# Reading a nanobody interface on enoyl-CoA hydratase

Our target is enoyl-CoA hydratase, and our binder is a nanobody (VHH) of 115 residues. All structures and binding effects here are computed, and none is measured.

Target sequence: MPATTRTFHDRLQVVLEDHVAEVTLQRADRHNAMDSPMIDALLEAQTWLGEQVGVRAVVLCGDGESFCSGLDVAGIVSSPERVAWLLTSDGTSMNPAQRLALGWRNLSAPVVAALHGHVYGAGLQMALAADIRIIHPDANLALPEIEWGLMADMGITVTSAALRQDVIRDLMLTGRHMSGEEAVILGLASRLDDEPLLAASELAQAIARRSPRAVAAARRLLREAPELSESQRLAREAELQRNLLGGPEQREATRARLEGRPPRF

Starting design: EVQLVESGGGLVQTGDSLRLSCAASGSTSGISWEAWFRQAPGKQRELVARVYSNGREVYADFAKVRFTISRDTAKQTVYLQMSSLRPEDTAVYYCAVFAKFWRYWGQGTQVTVSS

A model of the two together, with the target as the first chain:
Amino acid sequence: MPATTRTFHDRLQVVLEDHVAEVTLQRADRHNAMDSPMIDALLEAQTWLGEQVGVRAVVLCGDGESFCSGLDVAGIVSSPERVAWLLTSDGTSMNPAQRLALGWRNLSAPVVAALHGHVYGAGLQMALAADIRIIHPDANLALPEIEWGLMADMGITVTSAALRQDVIRDLMLTGRHMSGEEAVILGLASRLDDEPLLAASELAQAIARRSPRAVAAARRLLREAPELSESQRLAREAELQRNLLGGPEQREATRARLEGRPPRF
Amino acid sequence: EVQLVESGGGLVQTGDSLRLSCAASGSTSGISWEAWFRQAPGKQRELVARVYSNGREVYADFAKVRFTISRDTAKQTVYLQMSSLRPEDTAVYYCAVFAKFWRYWGQGTQVTVSS
């Protein structure tokens, strides 16, 4: 697949190379806070990535000192129509604020978030939508919406459903700050790393070397399972496995392993 | 903070070769990748080539055969060797480095390829 570079609203750069899309928030001087152009950039990038054939993994990261410090409240509240738009469904099951996070979950390719510095509010909610979070030990996580008389509302009940609920309640109800090291201990992040972007890039490349159909099937199974009964879960995993067995990618993976070479998908 | 200085740009003929250099100075520890981007008039900036700190190299399709990125870590310098240049390679070429979570950019060097 051809390498492609695209910038959205001067706020987000996507570099698509070797089947991996690296998505960089590039408002470094403001800790990548989500102003109106950043919101548009994130939503448009999600749509654009969904249209790209051959994306096998996504890395989500931030330029500068922080991953993302959340909504730029001053910039957003100056536009009442913008606030109303964020909270209004257009006949779909979610509003644009929810899509800022859940749109990453809904891509066909898995998302690896590389987290450092401030990971606050909307930034943390977006990070929780990633499949895997690799985090610097000194990162600082919080859901400070309660300090504004508000609450986390960007799909938090979906992305946190499998996490320890007492940890999520503490974050949401108190606005407390948590370190990256503590986040891994408490199950909010997957791995510690002093260089999260390099680690995330290497993991994304490892995923991209696997069968794309098998990766998508596994991801779909795990995303859908919480909404299914036990018997429906068992039926779904059997169905997805049956669709993989005997297919060209499954045969290539087996052949490559027997021949002692990397598979070609 | 990292400062990047590009050199080696200029006016060349179709078919010529050219080597761009990017010298990095300042706090250069913690580099995750070094790269060359280019921006032609009226176009968005695009990746030409990137090298990660573990040695993995990536090239845009137009560069895969004709261009080579390389690194001299002792001199803190990254190179872009360009061969078989074409008029469509005319652009401002930018060096970029990702170090300690920041992307640093050079000011760019002009490459103009005449027929």

Residues are numbered sequentially along each chain, without an antibody numbering scheme.

The starting design sits across the target's strands, neighboring loops and a helix. Its CDR2 reaches the helix at Ser201, Glu202 and Gln205, while binder Arg50 forms a salt bridge with target Glu22. CDR3 lies against the target loop spanning Asp63 to Glu65, and the framework meets target Pro2, Thr5, Thr7 and Val15.

Each mutant carries one substitution in the binder and is compared with the parent sequence, meaning the best design so far.

## 1. Phe101 to Gly

Phe101, in CDR3, packs against target His116, His136 and Pro196 and makes a backbone-to-backbone hydrogen bond with Gly64.

This substitution sharply lowers predicted affinity. The mutant has no reliable modelled placement on the target. Glycine removes the ring and loosens the backbone, so both packing and loop shape probably suffer.

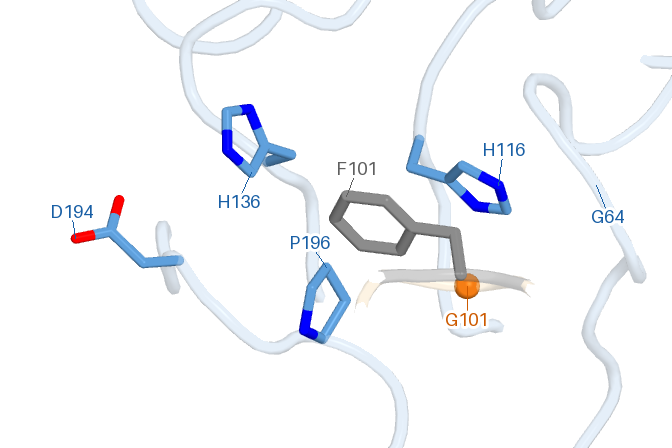
Phe101 to Gly, overlaid on the parent's pose near target Gly64, His116, His136 and Pro196, with the old side chain gray, the new residue orange and target residues blue. Here and below, any dashes link polar atoms that lie close in one sampled model; some don't hold up in repeat predictions, and the text doesn't count them.

## 2. Trp102 to Thr

Trp102, also in CDR3, rests on target Ala28, Gly64 and Glu65.

The computed effect on binding is strongly unfavorable, and no dependable pose emerges. A broad indole can lie across the backbone exposed at a glycine, a surface that threonine is probably too small to cover.

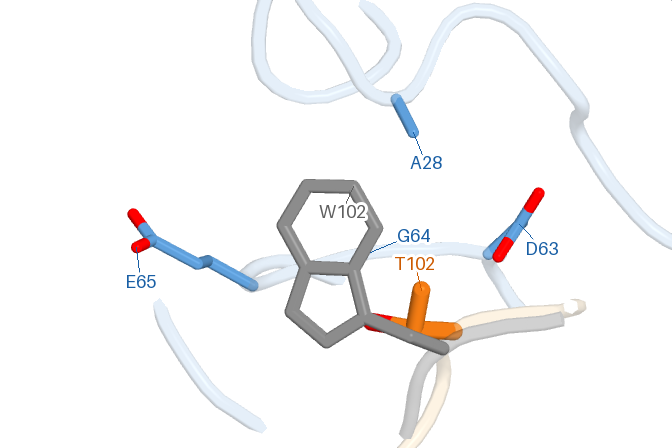
Trp102 to Thr, overlaid on the parent's pose beside target Ala28, Gly64 and Glu65.

## 3. Gly30 to Ala

Gly30, in CDR1, has no lasting contact with the target.

The variant is predicted to be less able to bind, and its placement is uncertain. Contacts do not explain this, though the loop may need a backbone shape that glycine adopts more easily.

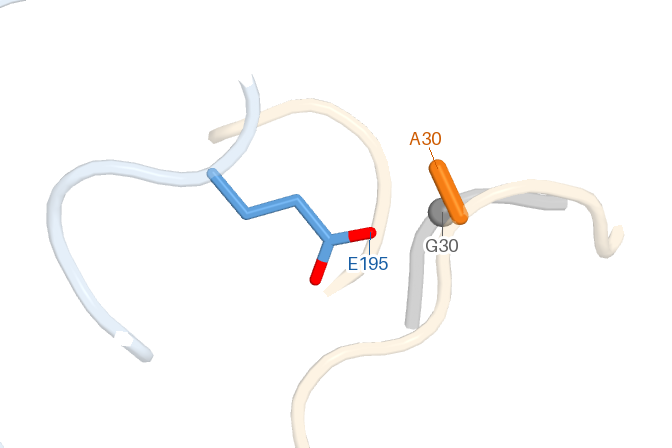
Gly30 to Ala, shown with target Glu195.

## 4. Ser32 to Val

Ser32, further along CDR1, only grazes target Glu195.

Here the substitution raises predicted affinity by a large margin. Val32 packs against Leu198 on the target helix. Replacing a small hydroxyl side chain with a branched hydrocarbon probably buries exposed leucine surface. The parent sequence now carries Val32.

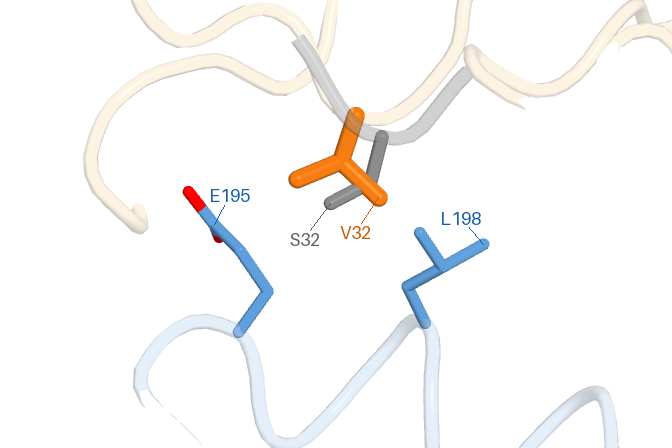
Ser32 to Val, with target Glu195 and Leu198.

## 5. Phe101 to Met

In the new parent, Phe101 still lies against target His116, His136 and Pro196, with its backbone bonded to Gly64.

The modelled effect on binding is very unfavorable, leaving no trustworthy pose. Methionine is hydrophobic and fairly large, but its flexible chain probably cannot replace a flat, rigid ring against histidine and proline.

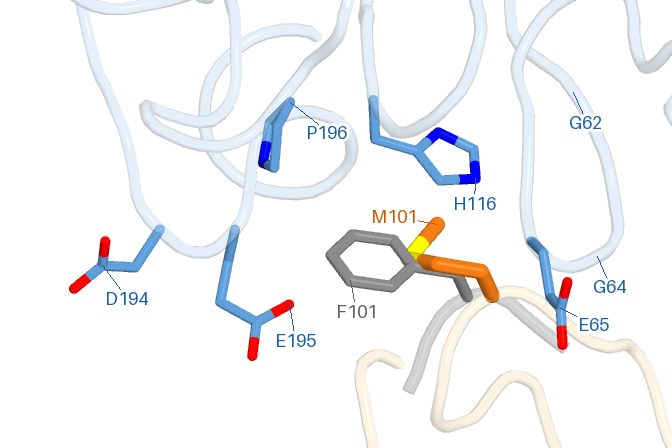
Phe101 to Met, overlaid on the parent's pose near target Gly64, His116 and Pro196.

## 6. Ser53 to Asp

Ser53, in CDR2, lightly brushes target Leu198.

This variant is expected to be much less able to bind, and it cannot be placed with confidence. A carboxylate is plausibly costly beside a leucine, especially on a helix that also carries the negative Glu202.

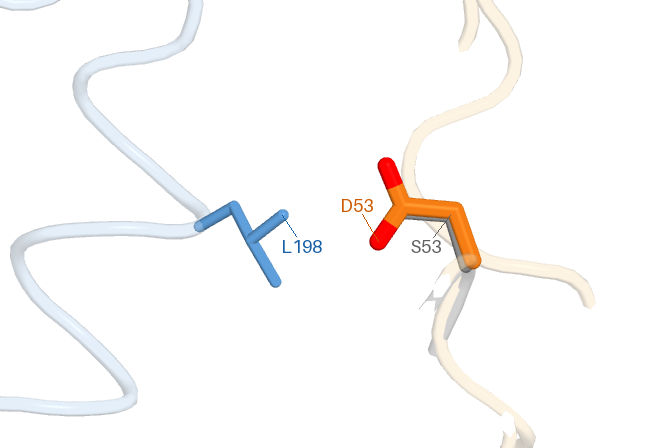
Ser53 to Asp, overlaid on the parent's pose next to target Leu198.

## 7. Asn54 to Ser

Asn54, in CDR2, hydrogen-bonds to target Glu202.

The change lowers predicted affinity greatly. Ser54 keeps no consistent target contact, and binder Tyr52 loses its packing on target Leu198. The smaller side chain may let this part of CDR2 slip from the helix, so the missing hydrogen bond need not be the main cause.

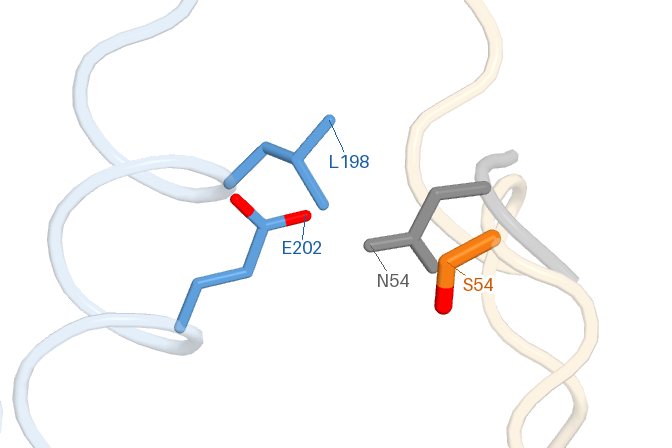
Asn54 to Ser, with target Leu198 and Glu202.

## 8. Trp102 to Phe

The parent's Trp102 covers target Ala28, Gly64 and Glu65.

The predicted effect on binding is unfavorable. Phe102 holds on to Gly64 and Glu65 but no longer reaches Ala28. The drop is milder than with threonine, suggesting that an aromatic face does part of the job and the larger indole does more.

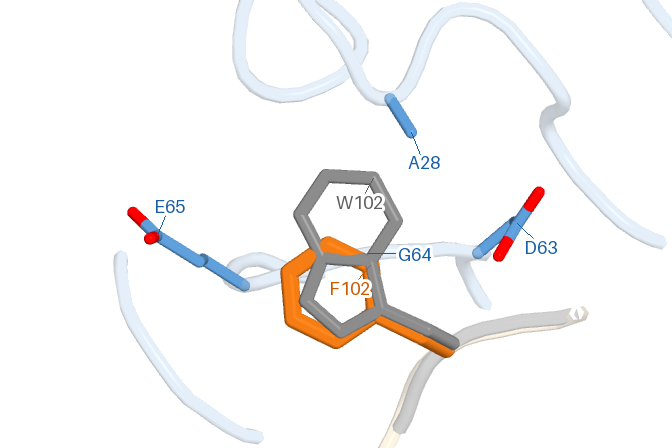
Trp102 to Phe, with target Ala28, Gly64 and Glu65.

## 9. Arg103 to Asn

Arg103, in CDR3, forms a salt bridge and a backbone hydrogen bond with target Asp63. It also hydrogen-bonds to Gln13 and Gln26 and packs against Thr24, Gln26 and Asp63.

The variant is predicted to be far less able to bind, with no settled pose. Asparagine is short and neutral, so it likely can neither span this polar network nor complement the aspartate's charge.

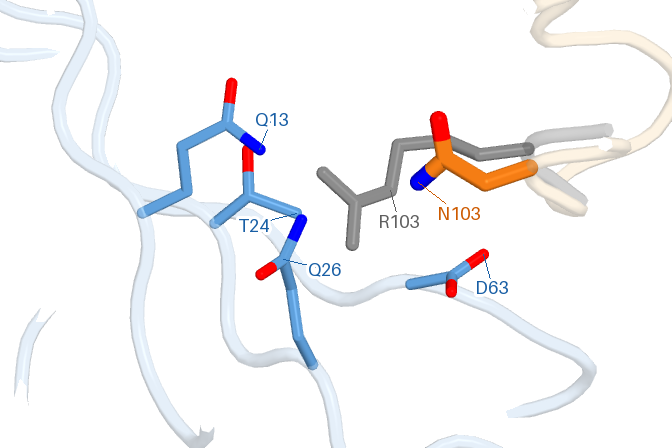
Arg103 to Asn, with target Gln13, Thr24, Gln26 and Asp63.

## 10. Tyr52 to Phe

Tyr52, in CDR2, packs on target Leu198 in the current parent.

Removing its hydroxyl lowers predicted affinity. Phe52 only skims target Glu17, Leu198 and Ser201. Since the tyrosine shows no hydrogen bond to the target, the likelier explanation is that the smaller side chain fits less snugly.

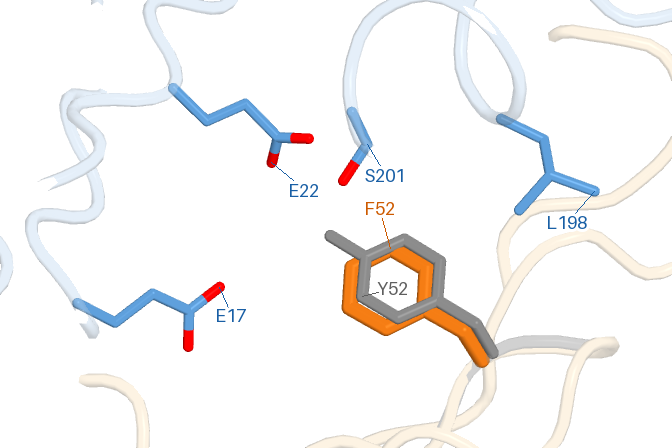
Tyr52 to Phe, with target Glu17, Leu198 and Ser201.

## 11. Phe101 to Ile

We return to Phe101, with its ring against target His116, His136 and Pro196 and its backbone paired with Gly64.

The computed effect on binding is heavily unfavorable, and the pose is unresolved. Taken with glycine and methionine, isoleucine suggests that this site depends on aromatic shape and that hydrophobicity alone is insufficient.

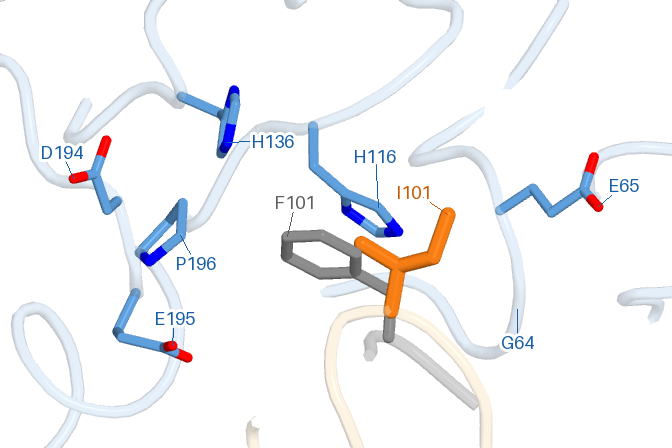
Phe101 to Ile, with target Gly64, His116, His136 and Pro196.

## 12. Trp102 to Thr

This substitution now comes in the parent carrying Val32, where Trp102 still contacts target Ala28, Gly64 and Glu65.

The variant is again expected to be much less able to bind, and it lacks a reliable placement. Better CDR1 packing apparently cannot make up for losing the indole in CDR3.

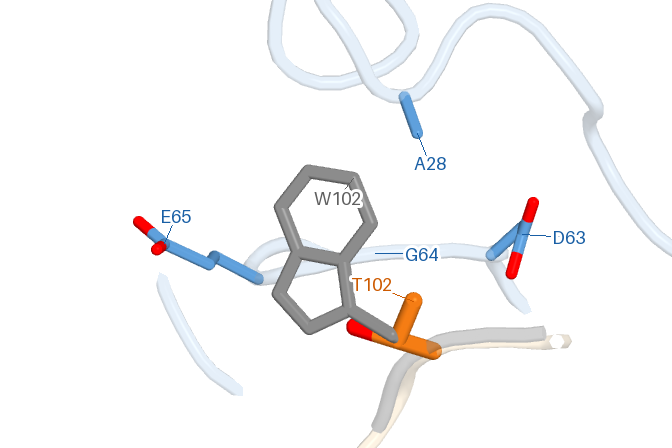
Trp102 to Thr, with target Ala28, Asp63, Gly64 and Glu65.

## 13. Tyr52 to Trp

The parent retains Tyr52, resting against target Leu198.

This substitution raises predicted affinity. Trp52 packs on target Leu197 and Ser201, and binder Arg56 gains a salt bridge with target Glu17. The order Phe, Tyr, Trp suggests that a larger aromatic fills this space better, though the new salt bridge may contribute. Trp52 joins Val32 in the parent sequence.

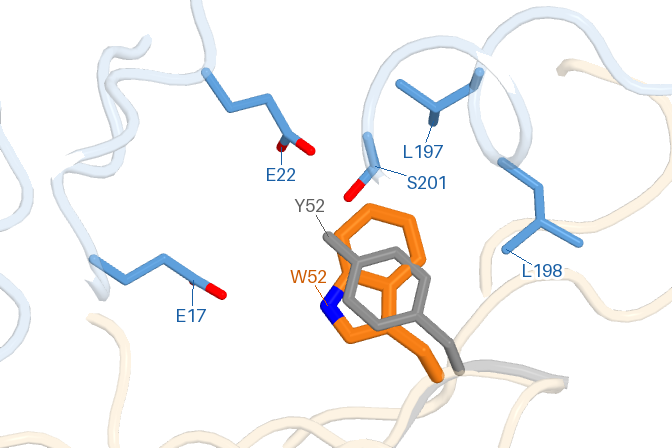
Tyr52 to Trp, with target Glu17, Leu197, Leu198 and Ser201.

## 14. Phe98 to Trp

Phe98, in CDR3, packs against target Leu197.

The modelled effect on binding is favorable. Trp98 keeps Leu197 and extends to target Thr24, Gly62 and Asp63, while binder Val32 also gains Leu197. In exchange, binder Phe101 loses its packing on target Pro196, and binder Arg103 its packing on target Asp63. The indole's reach from helix to strands probably outweighs these losses. Trp98 is carried forward.

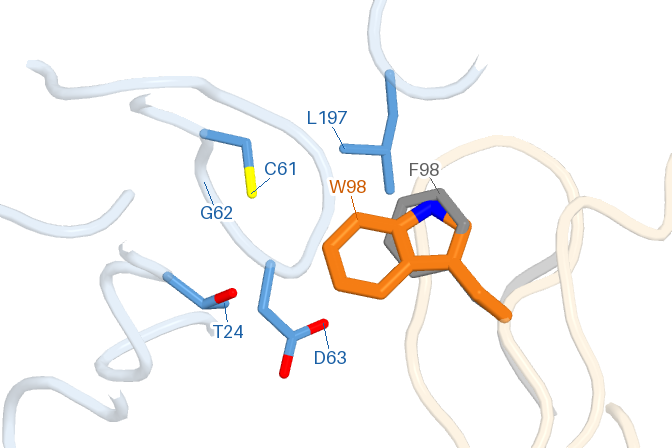
Phe98 to Trp, with target Thr24, Gly62, Asp63 and Leu197.

## 15. Asn54 to Thr

In the parent with Val32, Trp52 and Trp98, Asn54 still hydrogen-bonds to target Glu202.

The variant is predicted to be about as able to bind, so the parent keeps Asn54. Thr54 makes only glancing contact with target Leu198 and Glu202, so the hydrogen bond appears dispensable here. Threonine's extra methyl may preserve a fit that serine loses, but the two are tested in different parents, and the tryptophans could also cushion the change.

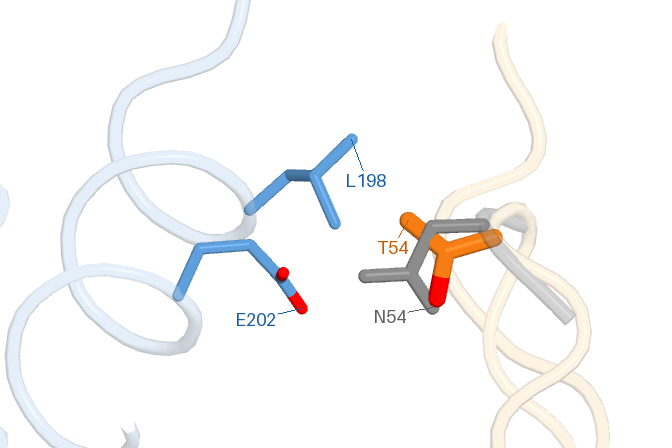
Asn54 to Thr, with target Leu198 and Glu202.

## What this target wants from a binder

The best design overall combines Ser32 to Val, Tyr52 to Trp and Phe98 to Trp. It is predicted to bind far better than the starting design, with a confidently modelled interface.

Final design: EVQLVESGGGLVQTGDSLRLSCAASGSTSGIVWEAWFRQAPGKQRELVARVWSNGREVYADFAKVRFTISRDTAKQTVYLQMSSLRPEDTAVYYCAVWAKFWRYWGQGTQVTVSS

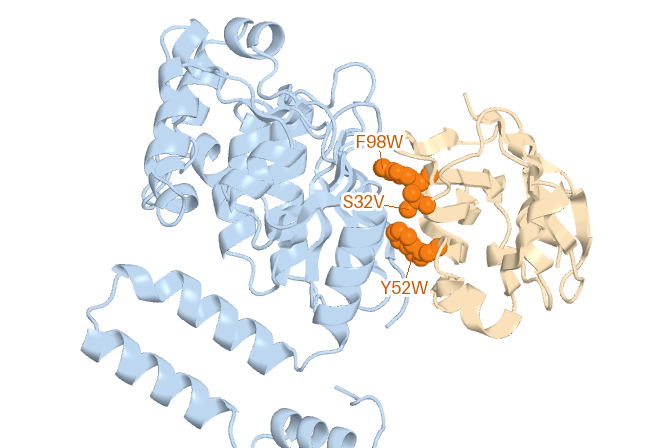
The whole final complex, with the target pale blue, the binder pale orange and side chains that differ from the start as orange spheres.

The predictions favor hydrophobic coverage of the target helix around Leu197, Leu198 and Ser201, supplied by binder Val32, Trp52 and Trp98. In CDR3, they favor the ring of Phe101 against target His116 and His136, the indole of Trp102 over Gly64 and Glu65, and the long, positive Arg103 reaching Asp63, Gln13 and Gln26. Binder position 54 accepts Asn or Thr in the final background.

In the final model, binder Arg50 forms salt bridges with target Glu17 and Glu22, binder Arg56 pairs with Asp18, and framework Gln44 and Leu47 hydrogen-bond to target Thr7 and Thr5. No mutant tests these binder positions.

The predictions argue against nonaromatic residues at binder position 101, smaller side chains at 52 and 102, and a short neutral residue at 103. They also disfavor Asp at 53, Ser at 54 and Ala in place of Gly30.